Designing a nanobody against arsenate reductase

A loop glycine, its backbone open to hydrogen bonding and an arginine close by on either side, marks this site on bacterial arsenate reductase. The binder is a 121-residue nanobody. All structures and changes in binding described here are computed, and none has been measured.

Target: MSDITIYHNPRCSKSRATLALLQERGVSPAIVLYLDDPPDARELTDLLRKLGMRATQLVRRGEADYKAGGLDRESSDEQVLAAMAKHPKLIERPIVVRGERAVLGRPPENVLALLGE

Starting nanobody: QVQLQESGGGLVQAGGSLRLSCAASGRTSSIANMGWFRQAPGKEREFVAAIFLSDGYTNYADSVKGRFTISRDNAKNTVYLQMNSLKPEDTAVYYCAARAKEIIGGPYAYWGQGTQVTVSS

The two are predicted to dock like this:
Amino acid sequence: MSDITIYHNPRCSKSRATLALLQERGVSPAIVLYLDDPPDARELTDLLRKLGMRATQLVRRGEADYKAGGLDRESSDEQVLAAMAKHPKLIERPIVVRGERAVLGRPPENVLALLGE
Amino acid sequence: QVQLQESGGGLVQAGGSLRLSCAASGRTSSIANMGWFRQAPGKEREFVAAIFLSDGYTNYADSVKGRFTISRDNAKNTVYLQMNSLKPEDTAVYYCAARAKEIIGGPYAYWGQGTQVTVSS
């Protein structure tokens, strides 16, 4: 099985549930505490590609940094990407990666699709 | 439910070209994006390319950038993969896959049966 990485926030219940589900299935993922070790714009671009998502779909619009960073519904994917790189709290979590595939653990059961291959 | 049917695979010499098609049927209005994955014998299935049906935004694996082009025809609910400058390492079963609009960040939920592409040297 290819190595699995989780972009994890221990204070997030969905992130904890996703990690627990991986562990229940015998997986010991590499844990990236992305608030302490934030992905840069290149890494975020790769994550979005693997997720099959646009930056505007991954960003947490309810965070204070969203409005403070000058973002609104008219902001481009490029503007949103740059904001997430600068303010990692804006990044929706958890992101789970296996090779060239990724899912958002919302709901946590999305990770099961990464395990059956 | 969505059904996907690939076509266009075959045998081609290195340096040649093939064009794959994937026709979607069923509840096609629920599809957010479609893409291609491939699996060589003994290897894990890997991402090749994807396209968002709403605006045509595309993504490619690094290994195919500049050689492969994904495109769409929304009227026919079909996506295409134009594969140029083919190499023996492109040999694989190519699978069409689709992701639903309502499962943002979820896995590709719909898969075709696959079409074989063989690149001979």

Numbering runs sequentially along each chain, not by an antibody scheme. The glycine is the target's Gly52, flanked by Arg49 and Arg54. Each variant is made from, and compared with, the best design so far, called the template. Substitutions are always in the nanobody.

1. Q: Asn33 in CDR1 hydrogen-bonds to the backbone of target Gly52, Asn59 in CDR2 rests against target Arg49, and Gly105 in CDR3 pairs backbones with target Leu104. What follows from Asn33 to Val, Asn59 to Leu and Gly105 to Glu? A: Predicted affinity falls sharply, and no reliable pose emerges. Valine cannot form a side-chain hydrogen bond, but any of the three could be responsible.

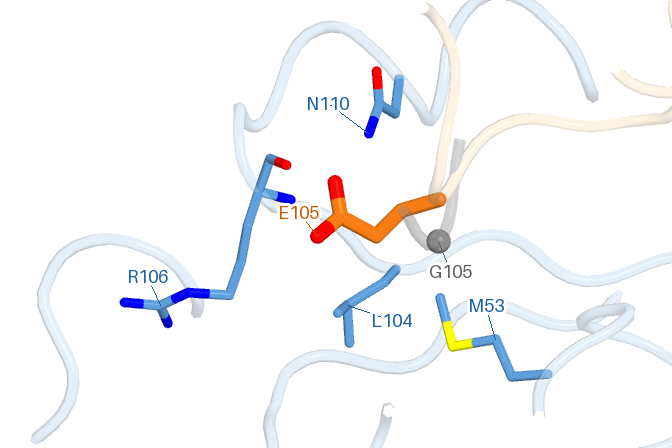
Gly105 to Glu near target Met53, Leu104, Arg106 and Asn110, with the old side chain gray, the new one orange and target residues blue. These views use one predicted model apiece and draw its polar contacts as dashes; the text goes by what most predictions agree on, which may be fewer bonds.

2. Q: Gly105 touches target Leu104 through its backbone. What does Gly105 to Tyr do alone? A: It is predicted to destabilize the complex. The nanobody cannot be placed with confidence, so no contact explains why the ring is unwelcome in this template.

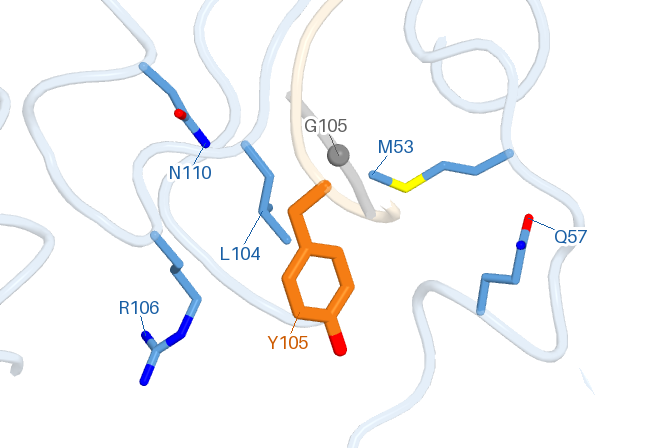
Gly105 to Tyr, with target Met53, Gln57, Leu104, Arg106 and Asn110.

3. Q: Ala32 in CDR1 has no lasting contact, Asn33 bonds to target Gly52, and Phe52 in CDR2 lies against target Met53 and Arg54. How do Ala32 to Tyr, Asn33 to Gln and Phe52 to Ile fare? A: The combination is expected to hurt, and its pose is uncertain. Two contacting residues change at once, so the cause cannot be singled out.

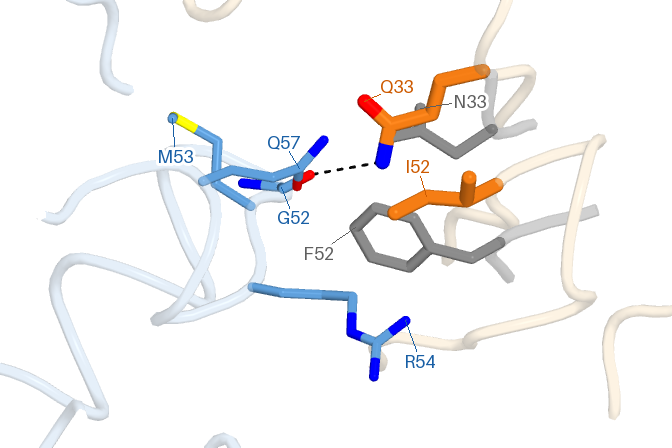
Phe52 to Ile and Asn33 to Gln, with target Gly52, Met53, Arg54 and Gln57.

4. Q: Asn59 sits against target Arg49. What comes of Asn59 to Asp? A: Predicted affinity falls, with no dependable pose. An acid beside an arginine looks attractive, and the contacts do not explain why it disappoints in this template.

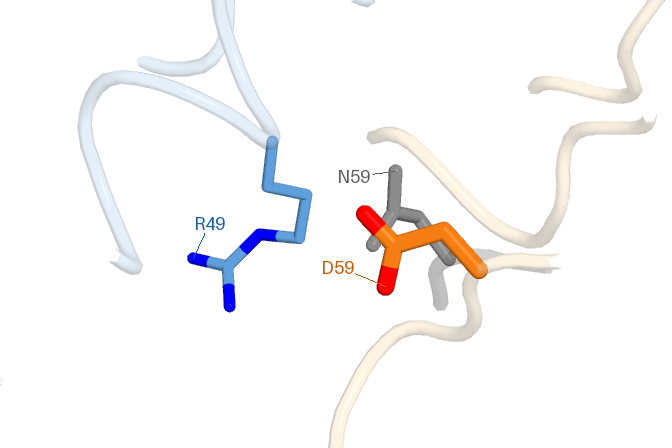
Asn59 to Asp beside target Arg49.

5. Q: The ring of Phe52 covers target Met53 and Arg54. What about Phe52 to Ile by itself? A: This is predicted to destabilize the complex and leaves the placement unresolved. Isoleucine remains hydrophobic, but probably lacks the broad, flat face that suits methionine and arginine.

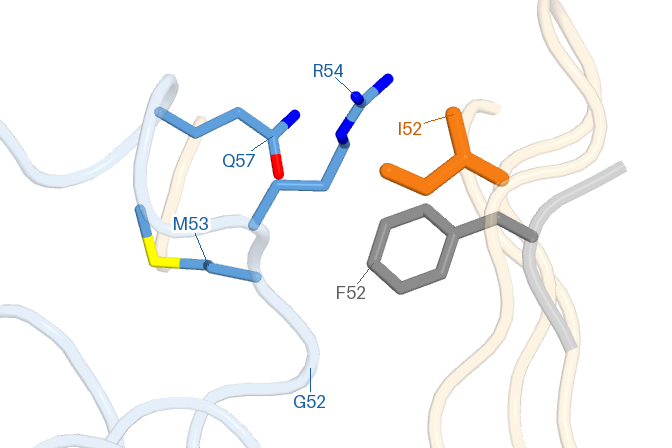
Phe52 to Ile, with target Gly52, Met53, Arg54 and Gln57.

6. Q: Asn59 meets target Arg49, while in CDR3 Ile103 grazes target Asn110 and Pro107 nestles against target Val103, Asn110 and Ala113. What is the effect of Asn59 to Arg, Ile103 to Tyr and Pro107 to Ile? A: Predicted affinity falls steeply, without a trustworthy pose. Repulsion between arginines and loss of proline's rigidity are both plausible, though neither is isolated.

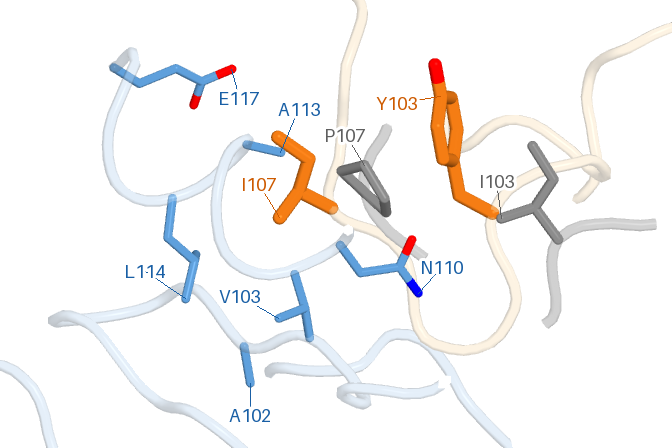
Pro107 to Ile and Ile103 to Tyr, with target Ala102, Val103, Asn110, Ala113, Leu114 and Glu117.

7. Q: Asn33 bonds to target Gly52, Asp55 in CDR2 forms a salt bridge with target Arg54, and Pro107 contacts target Val103, Asn110 and Ala113. How do Asn33 to Ser, Asp55 to Leu and Pro107 to Gly perform? A: They are expected to hurt badly, and no clear binding arrangement appears. Leucine cannot keep the salt bridge and glycine may loosen CDR3, but their shares are unknown.

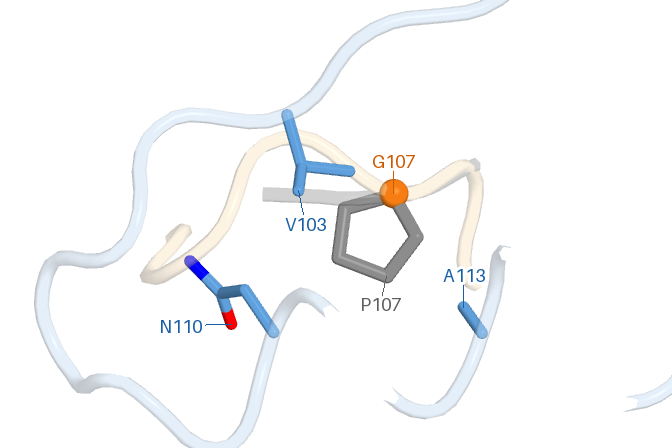
Pro107 to Gly, laid onto the earlier design's pose, with target Val103, Asn110 and Ala113.

8. Q: Pro107 lies on the largely nonpolar patch around target Val103 and Ala113. What does Pro107 to Gln bring? A: Predicted affinity falls and the pose is in doubt. A compact ring that restrains the loop probably suits this patch better than a flexible, polar chain.

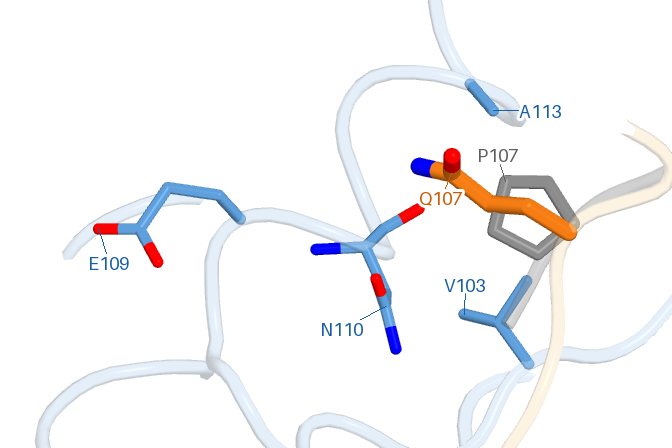
Pro107 to Gln, laid onto the earlier design's pose, with target Val103, Glu109, Asn110 and Ala113.

9. Q: Arg99 in CDR3 hydrogen-bonds to the backbone of target Leu51 and Gly52. What happens with Arg99 to His? A: It is predicted to stabilize the complex, and becomes the template. Histidine keeps the Leu51 bond and settles against Gly52. A compact, mostly neutral ring may suit this positively charged loop better than arginine does.

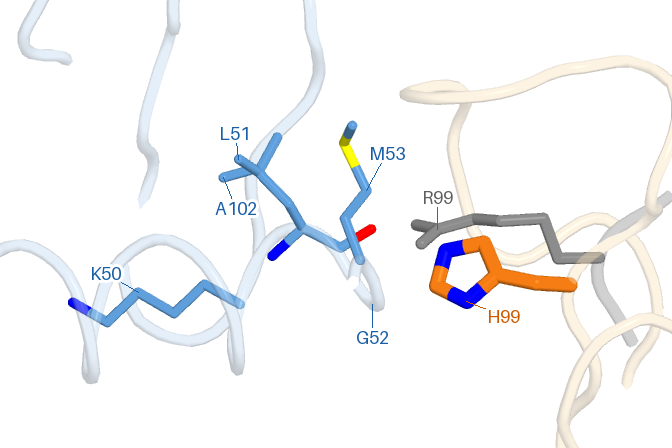
Arg99 to His, with target Lys50, Leu51, Gly52, Met53 and Ala102.

10. Q: In CDR3, Ala100 has no lasting contact, Gly105 pairs with target Leu104, and Gly106 skims target Leu51, Val103 and Asn110. What results from Ala100 to Leu, Gly105 to Tyr and Gly106 to Ile? A: Predicted affinity rises, and all three are carried forward. Tyr105 keeps the backbone bond and lies against target Met53, Leu104 and Arg106. Ile106 meets target Asn110, while Leu100 has no steady partner. His99 gains a bond to the target's Gly52 backbone, and Pro107 trades target Ala113 for Leu51 and Ala102. Replacing two glycines may stiffen the loop and bury more surface. Since Tyr105 alone was unfavorable in variant 2, it seems to depend on its new neighbors or on His99.

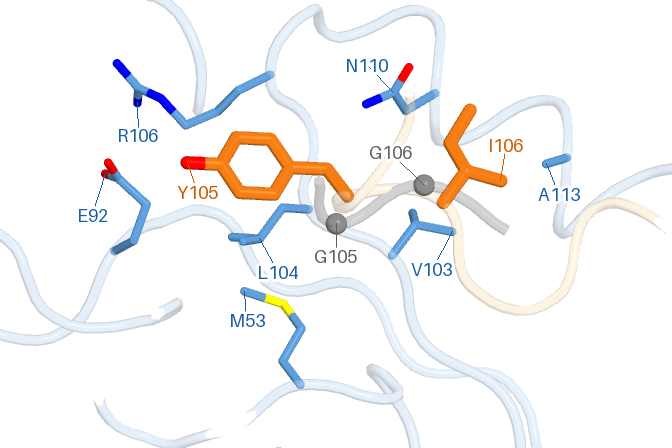
Gly105 to Tyr and Gly106 to Ile, with target Met53, Glu92, Val103, Leu104, Arg106, Asn110 and Ala113.

11. Q: Asn59 now makes no lasting contact with the target. How does Asn59 to Asp fare in this template? A: It is expected to help, and joins the template. Asp59 forms a salt bridge with target Arg49, and the backbone of framework Tyr60 gains a hydrogen bond to that arginine. The same substitution was unfavorable in variant 4, so the altered CDR3 may seat the nanobody in a way that lets the charges pair.

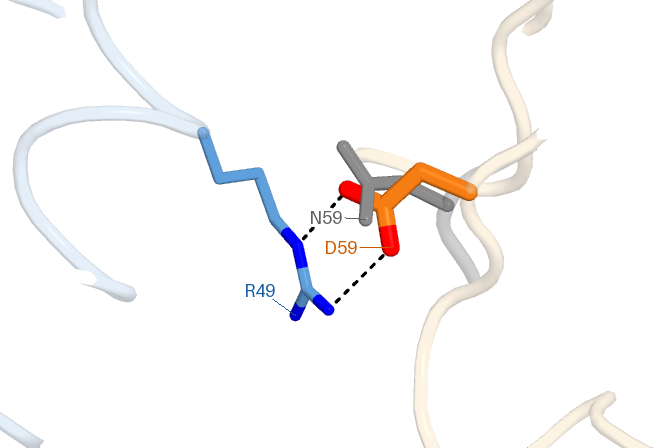
Asn59 to Asp, shown with target Arg49.

12. Q: Asn33 still bonds to the backbone of target Gly52. What does Asn33 to Ile do? A: Predicted affinity falls sharply, with no convincing pose. Isoleucine's side chain cannot hydrogen-bond. Variants carrying valine, glutamine or serine here also lost ground, albeit with other changes, suggesting that both asparagine's amide and its length matter.

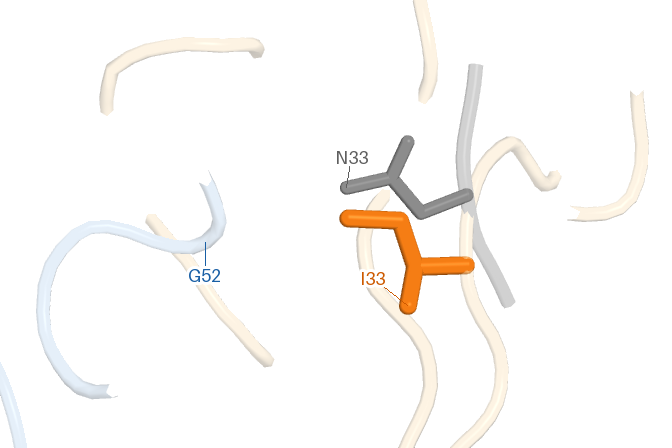
Asn33 to Ile beside target Gly52.

13. Q: Phe52 now spans target Gly52, Met53 and Arg54. What follows from Phe52 to Leu? A: It is predicted to destabilize the complex severely, and the placement becomes unreliable. Together with the isoleucine result, this suggests a need for an aromatic face rather than hydrophobicity alone.

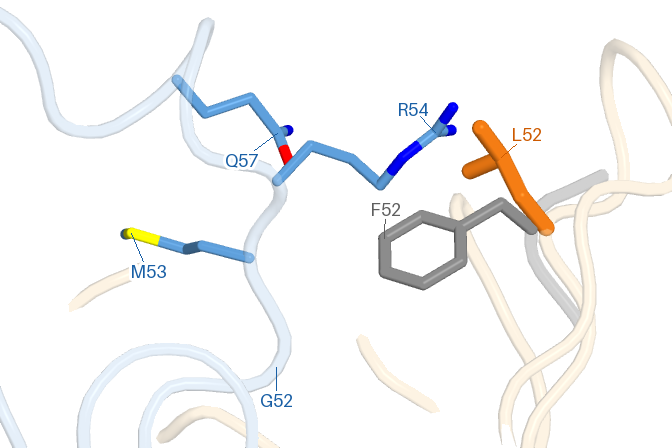
Phe52 to Leu, laid onto the earlier design's pose, with target Gly52, Met53, Arg54 and Gln57.

14. Q: Tyr108 in CDR3 only brushes target Gly52. What is the effect of Tyr108 to Phe? A: Predicted affinity falls steeply, and no firm pose remains. So light a contact does not explain this, though the missing hydroxyl may help hold the loop in shape.

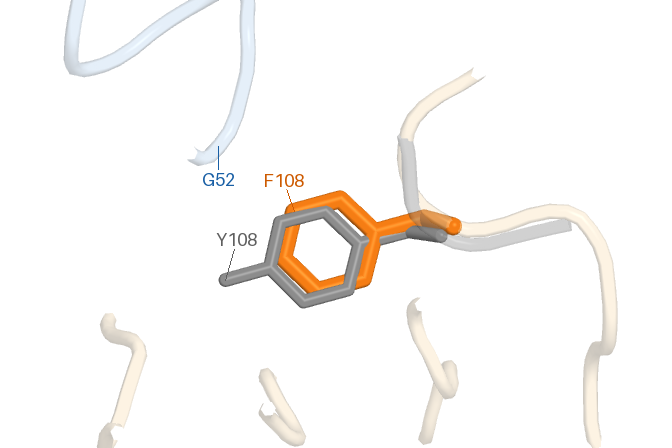
Tyr108 to Phe near target Gly52.

15. Q: His99 rests against target Gly52 and bonds to its backbone. What comes of His99 to Lys? A: It is expected to hurt considerably. Lysine still touches Gly52 but bonds to the target's Leu51 backbone instead. Ile104 gains contact with target Gln57, and Pro107 leaves target Leu51 and meets Arg101. As with arginine, a long, positive chain seems a poorer match than histidine.

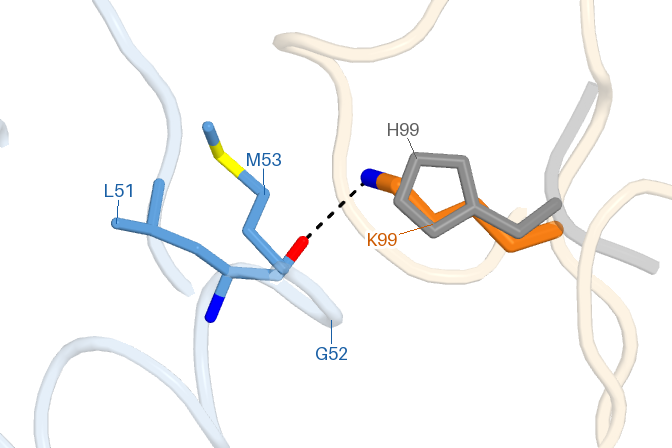
His99 to Lys, with target Leu51, Gly52 and Met53.

16. Q: Tyr57 in CDR2 lies against target Arg54. How does Tyr57 to Asn perform? A: A large fall in affinity is predicted, and the pose is unsettled. Aromatic rings pair well with arginine's flat, charged end, and a small amide probably cannot substitute.

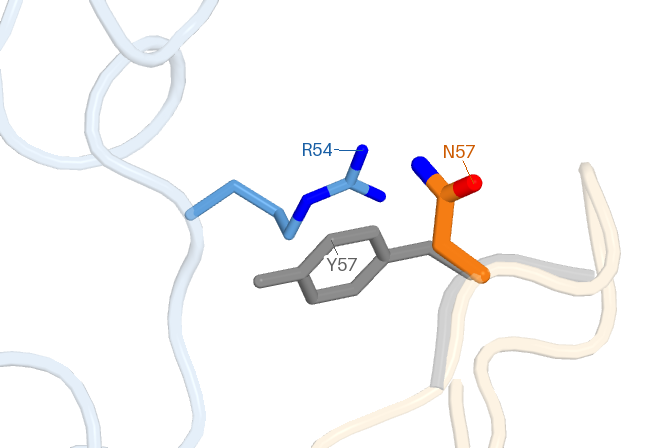
Tyr57 to Asn, laid onto the earlier design's pose, with target Arg54.

17. Q: Tyr108 makes glancing contact with target Gly52. What about Tyr108 to Val? A: It is predicted to destabilize the complex. The nanobody adopts a different pose, with Val108 just reaching target Arg101. Both replacements here suggest that tyrosine supports the original arrangement indirectly.

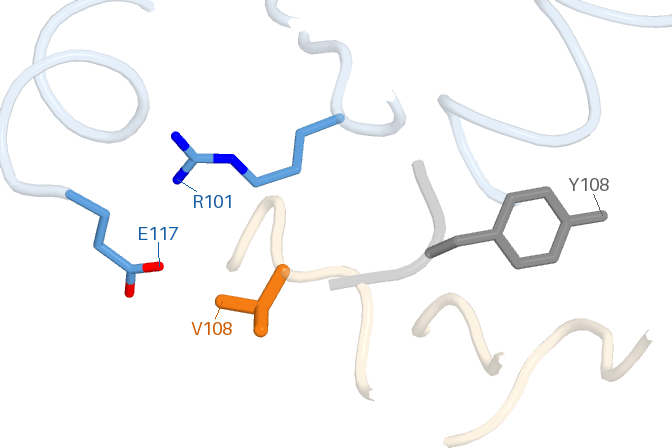
Tyr108 to Val, with the old binder laid onto the new pose, near target Arg101 and Glu117.

The best design overall is variant 11, carrying Asn59 to Asp, Arg99 to His, Ala100 to Leu, Gly105 to Tyr and Gly106 to Ile. Its predicted affinity is far above the start's, and its interface is modelled with confidence.

Final nanobody: QVQLQESGGGLVQAGGSLRLSCAASGRTSSIANMGWFRQAPGKEREFVAAIFLSDGYTDYADSVKGRFTISRDNAKNTVYLQMNSLKPEDTAVYYCAAHLKEIIYIPYAYWGQGTQVTVSS

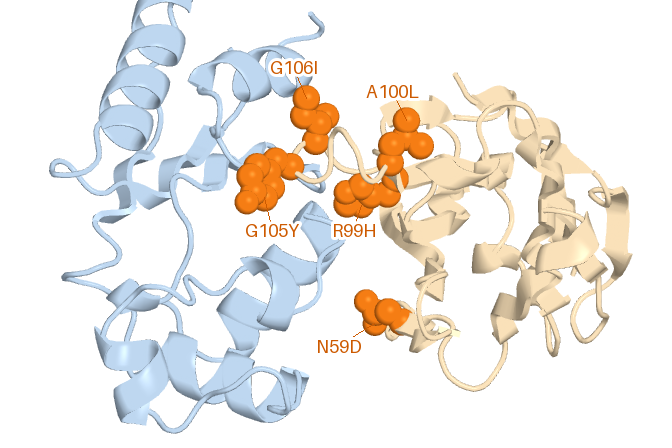
The whole final complex, with the target pale blue, the nanobody pale orange and side chains that differ from the start as orange spheres.

The predictions favor a binder that surrounds the target's Gly52 loop, with Asn33 and a compact His99 bonding to its backbone. They favor aromatic rings at nanobody positions 52 and 57 against target Arg54, and acids at 55 and 59 paired with target Arg54 and Arg49. In CDR3, they favor backbone pairing with target Leu104, Tyr105 and Ile106 introduced together with Leu100, and Pro107 against target Leu51, Ala102 and Val103. Asp59 and Tyr105 are favored only in the company of other CDR3 changes. The predictions argue against a hydrophobic residue at nanobody position 33, aliphatic chains at 52, a small amide at 57, long positive chains at 99, and replacing Pro107 or even the lightly contacting Tyr108.